# Tuning a minibinder against an MPN domain-containing protein

The target is an MPN domain-containing protein from Chloroflexota.

Target sequence (possibly one domain of the protein): MLKISKQVGDRLISHALEESPNECCGLLLGQAGNDYPEITEIREITNIVNSPTRYQMDPQEYVNAWQESERRSLDVIACYHSHTRGANRFSETDRRLALENGWIDFPFVLVVLHDKVNPKILAFNVDSSGKVEEITVELI

Starting minibinder: SRRARRRRNRRIRAVLVHMLGTIEASIREVEERGGGEDDEEYRRLKRLEEIVEDAIREIDRANQ

Structure prediction before any mutation:
């Protein structure tokens, strides 16, 4: 279970729509807690490859977001990106990049704009063996 | 918890190491095309390299 504030959920969708047809990306911050992590803040990060099928976060903005989280005693809970033309699921490319970057056993949030009238927010975990499992998202 | 935070920071560190490799490869590409300190892209990449390296060192100190 991954809890996301409605305000952050709205910004996730808006950021994805604003950057469409290119993929958007960024980090989600909040409190990890003991039971269910709760996301309360978003850090939108520039996608430096300007692509409708790929994303790469700007390294300086990534570092800035992490440093801010440390100063404010917030946790980096998840990363996110959007799919503007692809499948409604975590792609094989997404899985491979998570393994290569070491984003393992850590939530990955996906904003799906296949239907721009009915966008979706999905979450996934990739374990060390490369297995992908969906995480339930609750907007609060 | 402090243990959970260290684990999350190690994962953030892994992404930074990957980014560092990408930045360094880009620097080499500019060098192969004859770029150096007078090249704006080279200077930008060297600045990014330093920022990422400093962040990695900061994480390592925080996790001691």
């Amino acid at each position: 279970m991954l809890k996301i504030s409605k305000q952050v959920g709205d910004r996730l969708i808006s950021h994805a729509l604003e950057e469409s047809p290119n993929e958007c990306c960024g980090l989600l911050l909040g409190q990890a807690g003991n039971d269910y992590p709760e996301i309360t803040e978003i850090r939108e990060i520039t996608n430096i490859v300007n692509s409708p099928t790929r994303y790469q976060m700007d390294p300086q903005e990534y570092v800035n977001a992490w440093q801010e989280s440390e100063r404010r005693s917030l946790d980096v809970i998840a990363c996110y990106h959007s799919h503007t033309r692809g499948a409604n699921r975590f792609s094989e490319t997404d899985r491979r990049l998570a393994l290569e970057n070491g984003w393992i056993d850590f939530p990955f949030v996906l904003v799906v704009l296949h239907d721009k009238v009915n966008p979706k927010i999905l979450a996934f975990n990739v374990d060390s063996s490369g297995k992908v499992e969906e995480i339930t998202v609750e907007l609060i | 918890s402090r243990r959970a935070r260290r684990r999350r920071n190690r994962r953030i560190r892994a992404v930074l190491v990957h980014m560092l490799g990408t930045i360094e490869a880009s620097i080499r590409e500019v060098e192969e095309r004859g770029g150096g300190e007078d090249d704006e892209e080279y200077r930008r990449l060297k600045r990014l390299e330093e920022i990422v390296e400093d962040a990695i060192r900061e994480i390592d100190r925080a996790n001691q």

All structures and binding outcomes here are computed predictions, with no affinity measurements behind them.

## 1. Val15Phe + Val17Asn

Is predicted binding gained or reduced with Val15Phe + Val17Asn?

Result: Greatly reduced. In the binder's first helix, Phe15 meets target Tyr62 and Trp103, as valine does. Binder Val17 has no stable partner, and Asn17 only grazes target Asn101. Binder Asn9 loses its hydrogen bond to target Trp66, and binder Ile23 leaves target Pro59. The bulky ring or asparagine's poor fit in helices could contribute, but their effects cannot be separated. The starting design remains the running best.

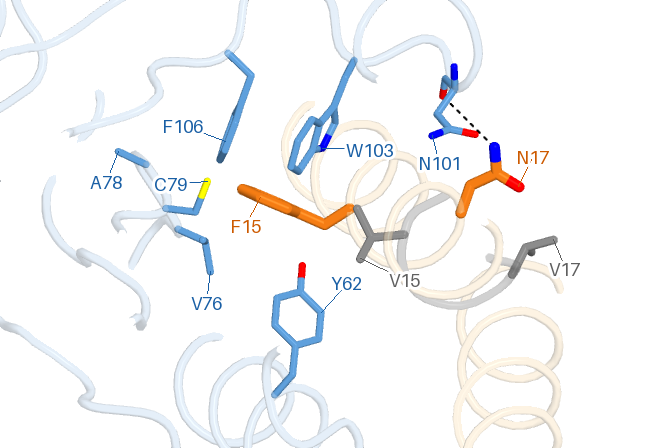
Val15Phe + Val17Asn, with old side chains in gray, new ones in orange and target residues, including Tyr62, Asn101 and Trp103, in blue. Dashes in these pictures mark polar contacts in a single prediction; only those that persist from model to model count as bonds in the text.

## 2. Arg8Lys + Ile59Leu

Which word fits the predicted binding of Arg8Lys + Ile59Leu: stronger or weaker?

Result: Weaker. In the first helix, binder Arg8 forms a salt bridge with target Asp75, whereas Lys8 turns to target Ser69, Glu70 and the Leu74 backbone. In the second helix, binder Leu59 keeps isoleucine's contact with target Trp66. Among other shifts, binder Asn9 and Arg11 lose hydrogen bonds to target Trp66 and the Ile104 backbone, respectively. Even conservative mutations can apparently rearrange a polar network.

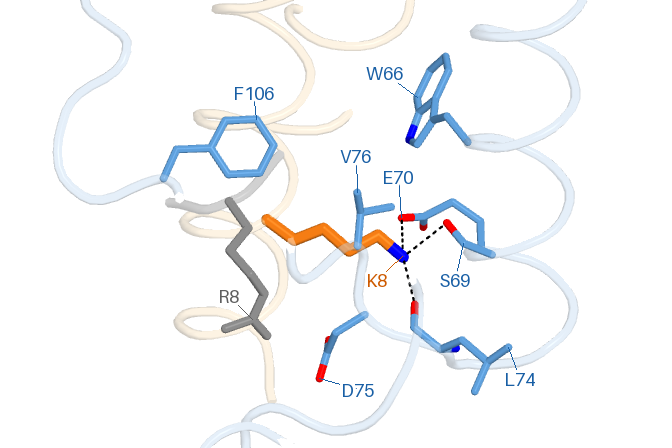
Arg8Lys beside target Ser69, Glu70, Leu74 and Asp75.

## 3. Val52Phe

What happens to modelled binding with Val52Phe?

Result: It gets much weaker. Val52, in the binder's second helix, only brushes target Pro59. Phenylalanine makes fuller contact, but the binder shifts position. Although new contacts form elsewhere, binder Met19 comes away from target Pro59 and Tyr62. The ring probably needs more room than the original arrangement allows.

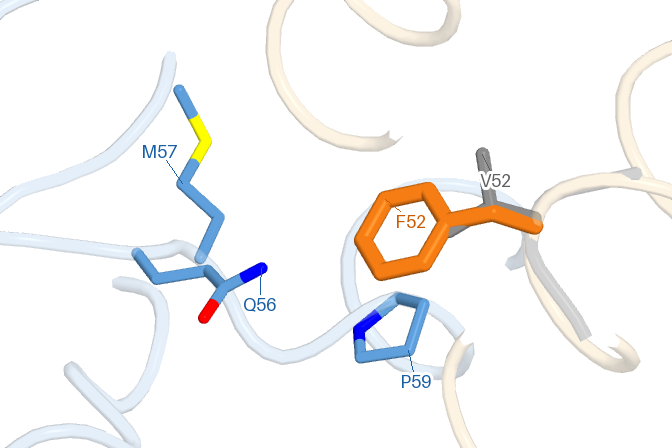
Val52Phe near target Gln56, Met57 and Pro59, with the old binder overlaid on the new pose.

## 4. Arg8Val + Val15Phe

In the model, does Arg8Val + Val15Phe tighten or loosen the complex?

Result: Neither; it is about unchanged, so the starting design stays. Binder Val8 trades the salt bridge with target Asp75 for nonpolar contact with target Val76. Binder Phe15 reaches target Asn101 as well as Tyr62 and Trp103. Comparison with candidate 1 suggests that either Val17Asn causes much of that loss or Val8 offsets a cost of Phe15.

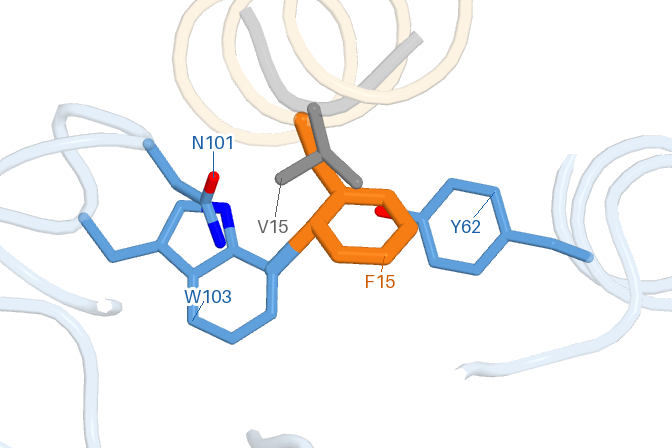
Val15Phe among target Tyr62, Asn101 and Trp103.

## 5. Ala14Phe + Ile59Thr

Would you expect Ala14Phe + Ile59Thr to improve, impair or maintain binding?

Result: It is predicted to impair binding severely. Ala14, in the binder's first helix, skims target Asn101 and Gly102, while Phe14 rests against that asparagine. Binder Thr59 still touches target Trp66, but binder Asn9 loses its hydrogen bond to that ring. A smaller, more polar threonine may cover tryptophan less well than isoleucine does, though either mutation could be responsible.

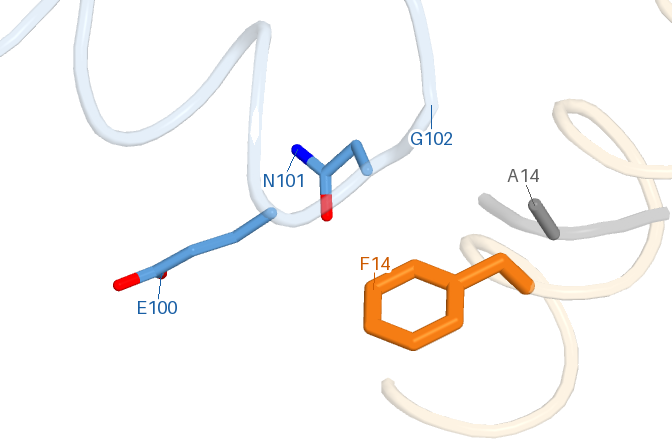
Ala14Phe next to target Glu100, Asn101 and Gly102.

## 6. His18Thr + Glu58Phe

Could His18Thr + Glu58Phe weaken the interaction?

Result: Yes, the prediction is that it does. In the first helix, binder His18 touches and hydrogen-bonds to target Asn101, and Thr18 transfers these contacts to target Trp103. In the second, binder Phe58 stays against target Trp66 but cannot make glutamate's hydrogen bond to target Gln67. Binder Asn9 and Arg11 also lose hydrogen bonds, so poorer polar pairing may contribute.

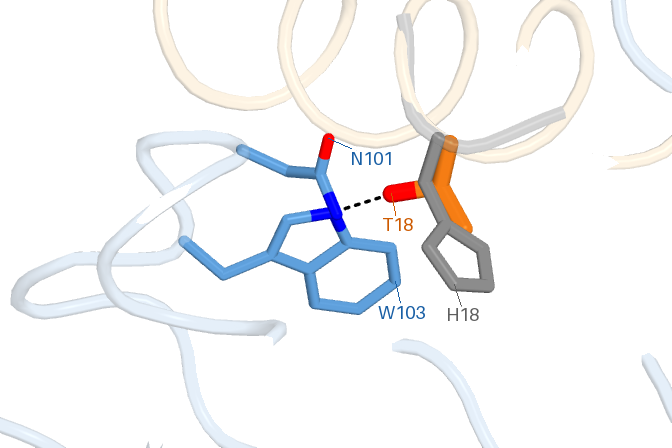
His18Thr with target Asn101 and Trp103, the old binder superimposed on the new pose.

## 7. Ala14Ile + Ile23Leu

Is computed binding gained or reduced with Ala14Ile + Ile23Leu?

Result: Reduced. Binder Ile14 meets target Gly102 more fully than alanine does. Further along the first helix, Leu23 fails to hold isoleucine's contact with target Pro59. Leucine branches differently and may not cover the proline ring as well, although this candidate does not isolate that effect.

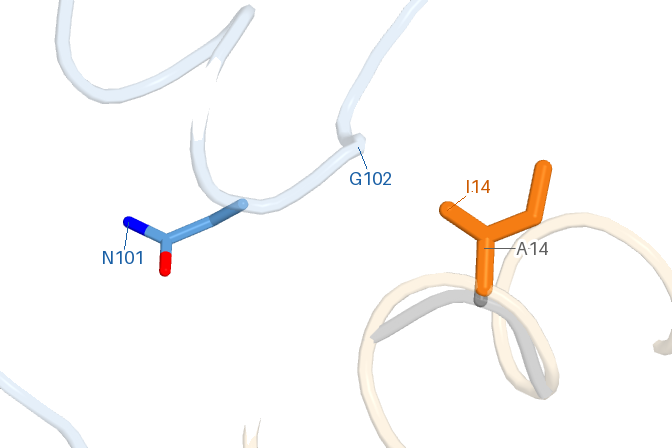
Ala14Ile alongside target Asn101 and Gly102.

## 8. Glu58Met

Stronger or weaker: which describes the predicted binding of Glu58Met?

Result: Weaker. Methionine lies against target Trp66 as glutamate does, but the hydrogen bond to target Gln67 disappears. Binder Asn9 also loses its bond to target Trp66, and binder Ile23 parts from target Pro59. A more hydrophobic side chain seems to offer nothing that repays these losses.

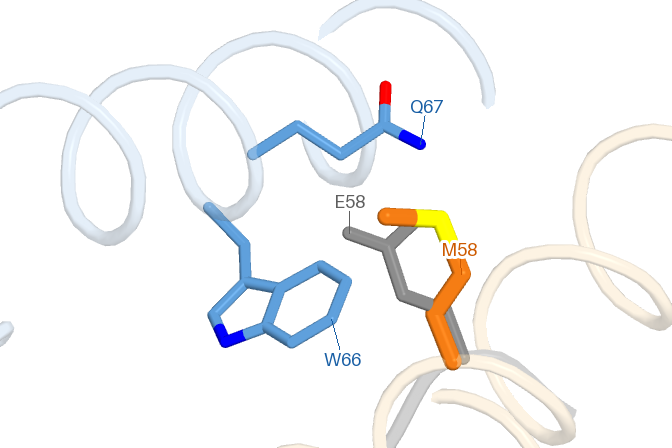
Glu58Met beside target Trp66 and Gln67.

## 9. Val15Ala

What happens to predicted binding if we go with Val15Ala?

Result: It gets weaker. Alanine still touches target Tyr62 and Trp103, but probably fills the space beside these rings less completely than valine. The backbone of binder Arg11 gains a hydrogen bond to target Trp103, while binder Ile23 loses touch with target Pro59. The starting design is still the running best.

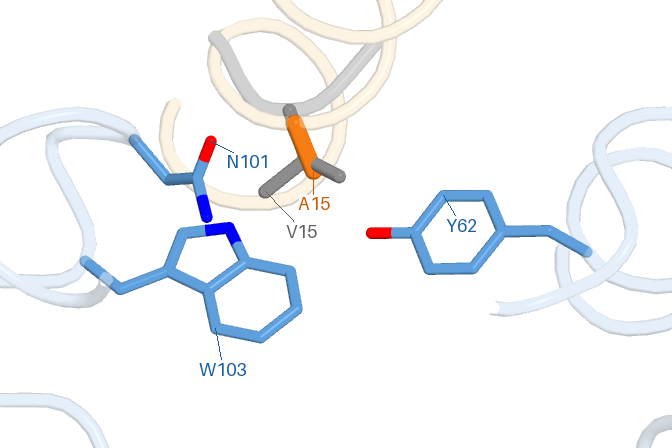
Val15Ala with target Tyr62, Asn101 and Trp103.

## 10. Ala14Asn + Ile51Thr

Does Ala14Asn + Ile51Thr tighten or loosen the modelled complex?

Result: It tightens the complex, and both mutations enter the running best. Binder Asn14 settles against target Gly102, which alanine only grazes. In the second helix, binder Thr51 keeps isoleucine's contact with target Val63 and turns a simple contact with target Gln60 into a hydrogen bond. Threonine's methyl and hydroxyl groups plausibly suit this mixed surface, but neither mutation can take the credit alone.

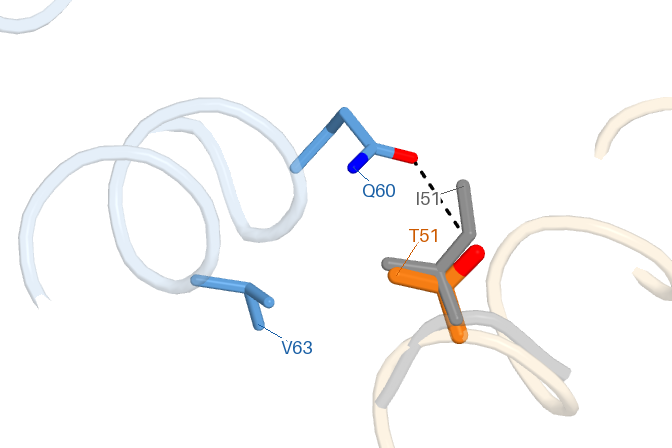
Ile51Thr next to target Gln60 and Val63.

## 11. Ala55Val

What is your estimate: does Ala55Val improve, impair or maintain binding?

Result: It is expected to impair binding. Binder Ala55 sits against target Val63, one helical turn from binder Thr51. Valine additionally reaches target Trp66, but the threonine loses its hold on target Gln60 and Val63. The extra bulk appears to push a useful neighbor off the target.

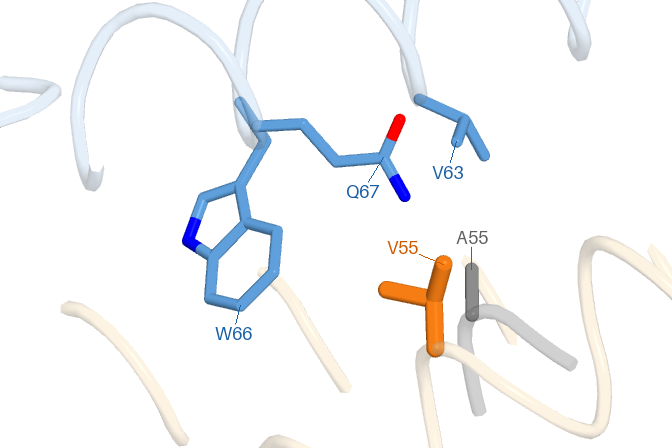
Ala55Val near target Val63, Trp66 and Gln67.

## 12. Glu58Ser

Could Glu58Ser weaken the interaction?

Result: Unlikely; predicted binding stays similar, and the mutation is not carried forward. In the running best, binder Glu58 leans on target Trp66 without bonding to target Gln67. Serine scarcely reaches the tryptophan, which suggests that this contact contributes little here.

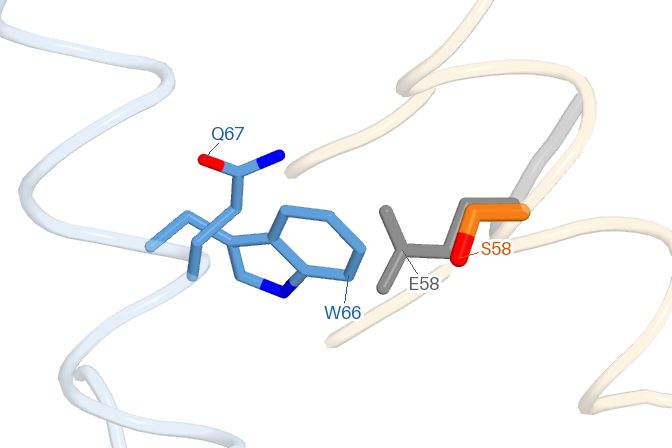
Glu58Ser with target Trp66 and Gln67.

## 13. Val15Tyr

Is modelled binding gained or reduced with Val15Tyr?

Result: Reduced. Tyrosine keeps valine's contacts with target Tyr62 and Trp103 and extends to target Met57 and Asn101, while binder Arg8 loses contact with target Phe106. Crowding or a partly buried hydroxyl might outweigh the wider reach, but the contacts do not settle the cause.

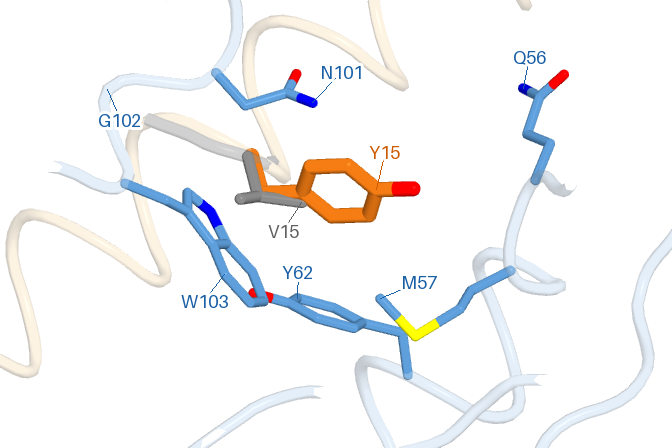
Val15Tyr among target Met57, Tyr62, Asn101 and Trp103.

## 14. Ala62Leu

Which word would you pick for the computed binding of Ala62Leu: stronger or weaker?

Result: Stronger, and Leu62 joins Asn14 and Thr51 in the running best. Ala62, near the end of the binder's second helix, has no lasting contact with the target. Leucine is long enough to reach target Trp66 and probably shields more of its ring from water. Binder Asn9 also gains contact with that tryptophan and a hydrogen bond to target Glu70, while binder Arg5 bonds to the backbone of target Leu74.

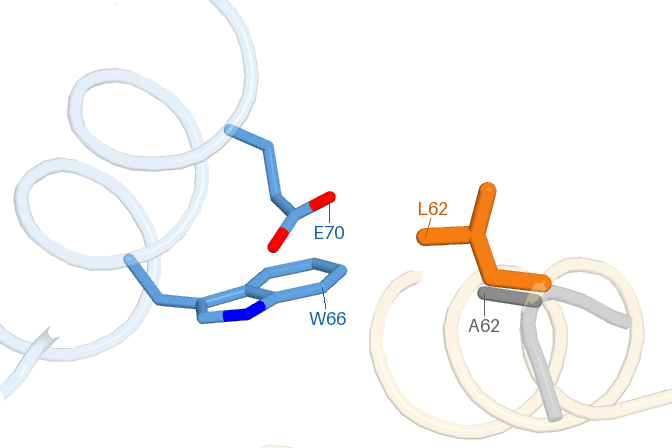
Ala62Leu beside target Trp66 and Glu70.

## 15. His18Ser

What does His18Ser do to predicted binding?

Result: Very little; it is roughly unchanged, and the running best keeps histidine. Serine touches and hydrogen-bonds to target Asn101 just as histidine does. A small polar group seems able to stand in for the ring.

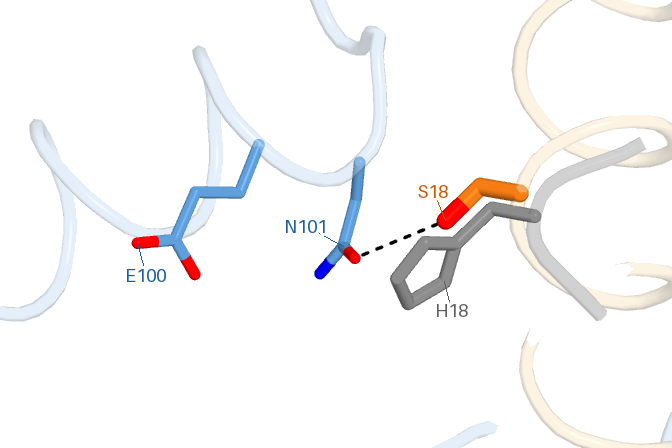
His18Ser near target Glu100 and Asn101.

## 16. Arg8Tyr

In the model, does Arg8Tyr tighten or loosen the complex?

Result: It tightens the complex, and the mutation is kept. Tyrosine gives up the salt bridge with target Asp75 but lies across both that residue and target Val76, hydrogen-bonding to the valine's backbone. Binder Ile12 gains contact with target Phe106, although binder Asn9 lets go of target Trp66 and binder Arg5 loses its bond to target Leu74. A broad ring anchored by a hydrogen bond plausibly suits this site better than a flexible charged chain.

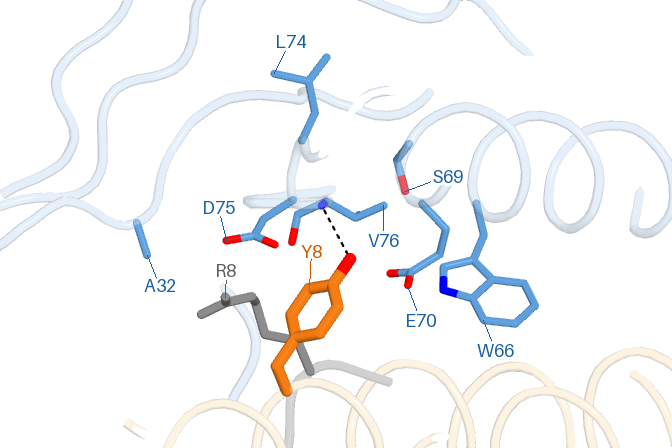
Arg8Tyr with target Trp66, Leu74, Asp75 and Val76.

## The final design

The best design overall carries Arg8Tyr + Ala14Asn + Ile51Thr + Ala62Leu. It is predicted to bind far better than the starting design, and its interface is modelled with confidence.

Final sequence: SRRARRRYNRRIRNVLVHMLGTIEASIREVEERGGGEDDEEYRRLKRLEETVEDAIREIDRLNQ

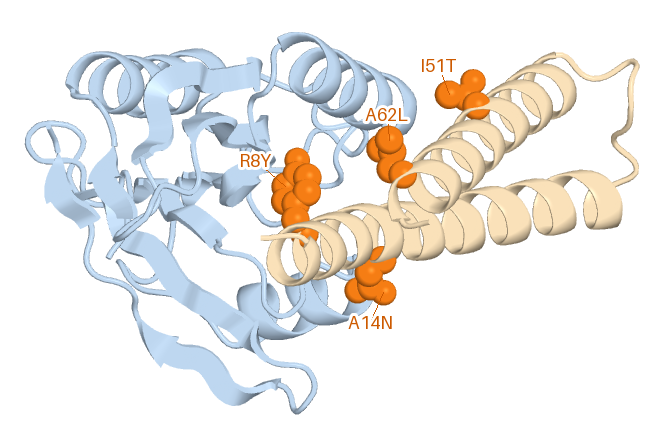
The whole final complex, with the target in pale blue, the binder in pale orange and the side chains that differ from the start as orange spheres.

## What this target wants from a binder

The predictions favor a core of moderately sized nonpolar side chains. On the first helix, binder Ile12 meets target Trp66, Val76 and Phe106, and binder Val15 meets target Tyr62 and Trp103. Binder Leu16, Met19 and Ile23 together cover target Tyr62 and Pro59. On the second helix, binder Leu48, Ala55 and Ile59 follow target Pro59, Val63 and Trp66. Leucine is also favored at binder position 62, though its contact with target Trp66 does not persist in the final model.

Around that core, the predictions favor side chains that combine close contact with a hydrogen bond. The clearest case is binder Tyr8 at the backbone of target Val76. Binder Asn14 and Thr51, supported only as a pair, bond to the target's Gly102 backbone and Gln60 in the final model. Binder Arg5 adds a salt bridge to target Asp75, and binder Arg11 bonds to the backbone of target Asp105. Binder positions 18 and 58 each tolerate serine.

The predictions disfavor phenylalanine at binder position 52, valine at 55, methionine at 58, and either alanine or tyrosine at 15. Large nonpolar residues at binder position 14 also fare poorly, though they appear only alongside other mutations. Added bulk seems most useful where it reaches uncovered target surface without dislodging the existing core.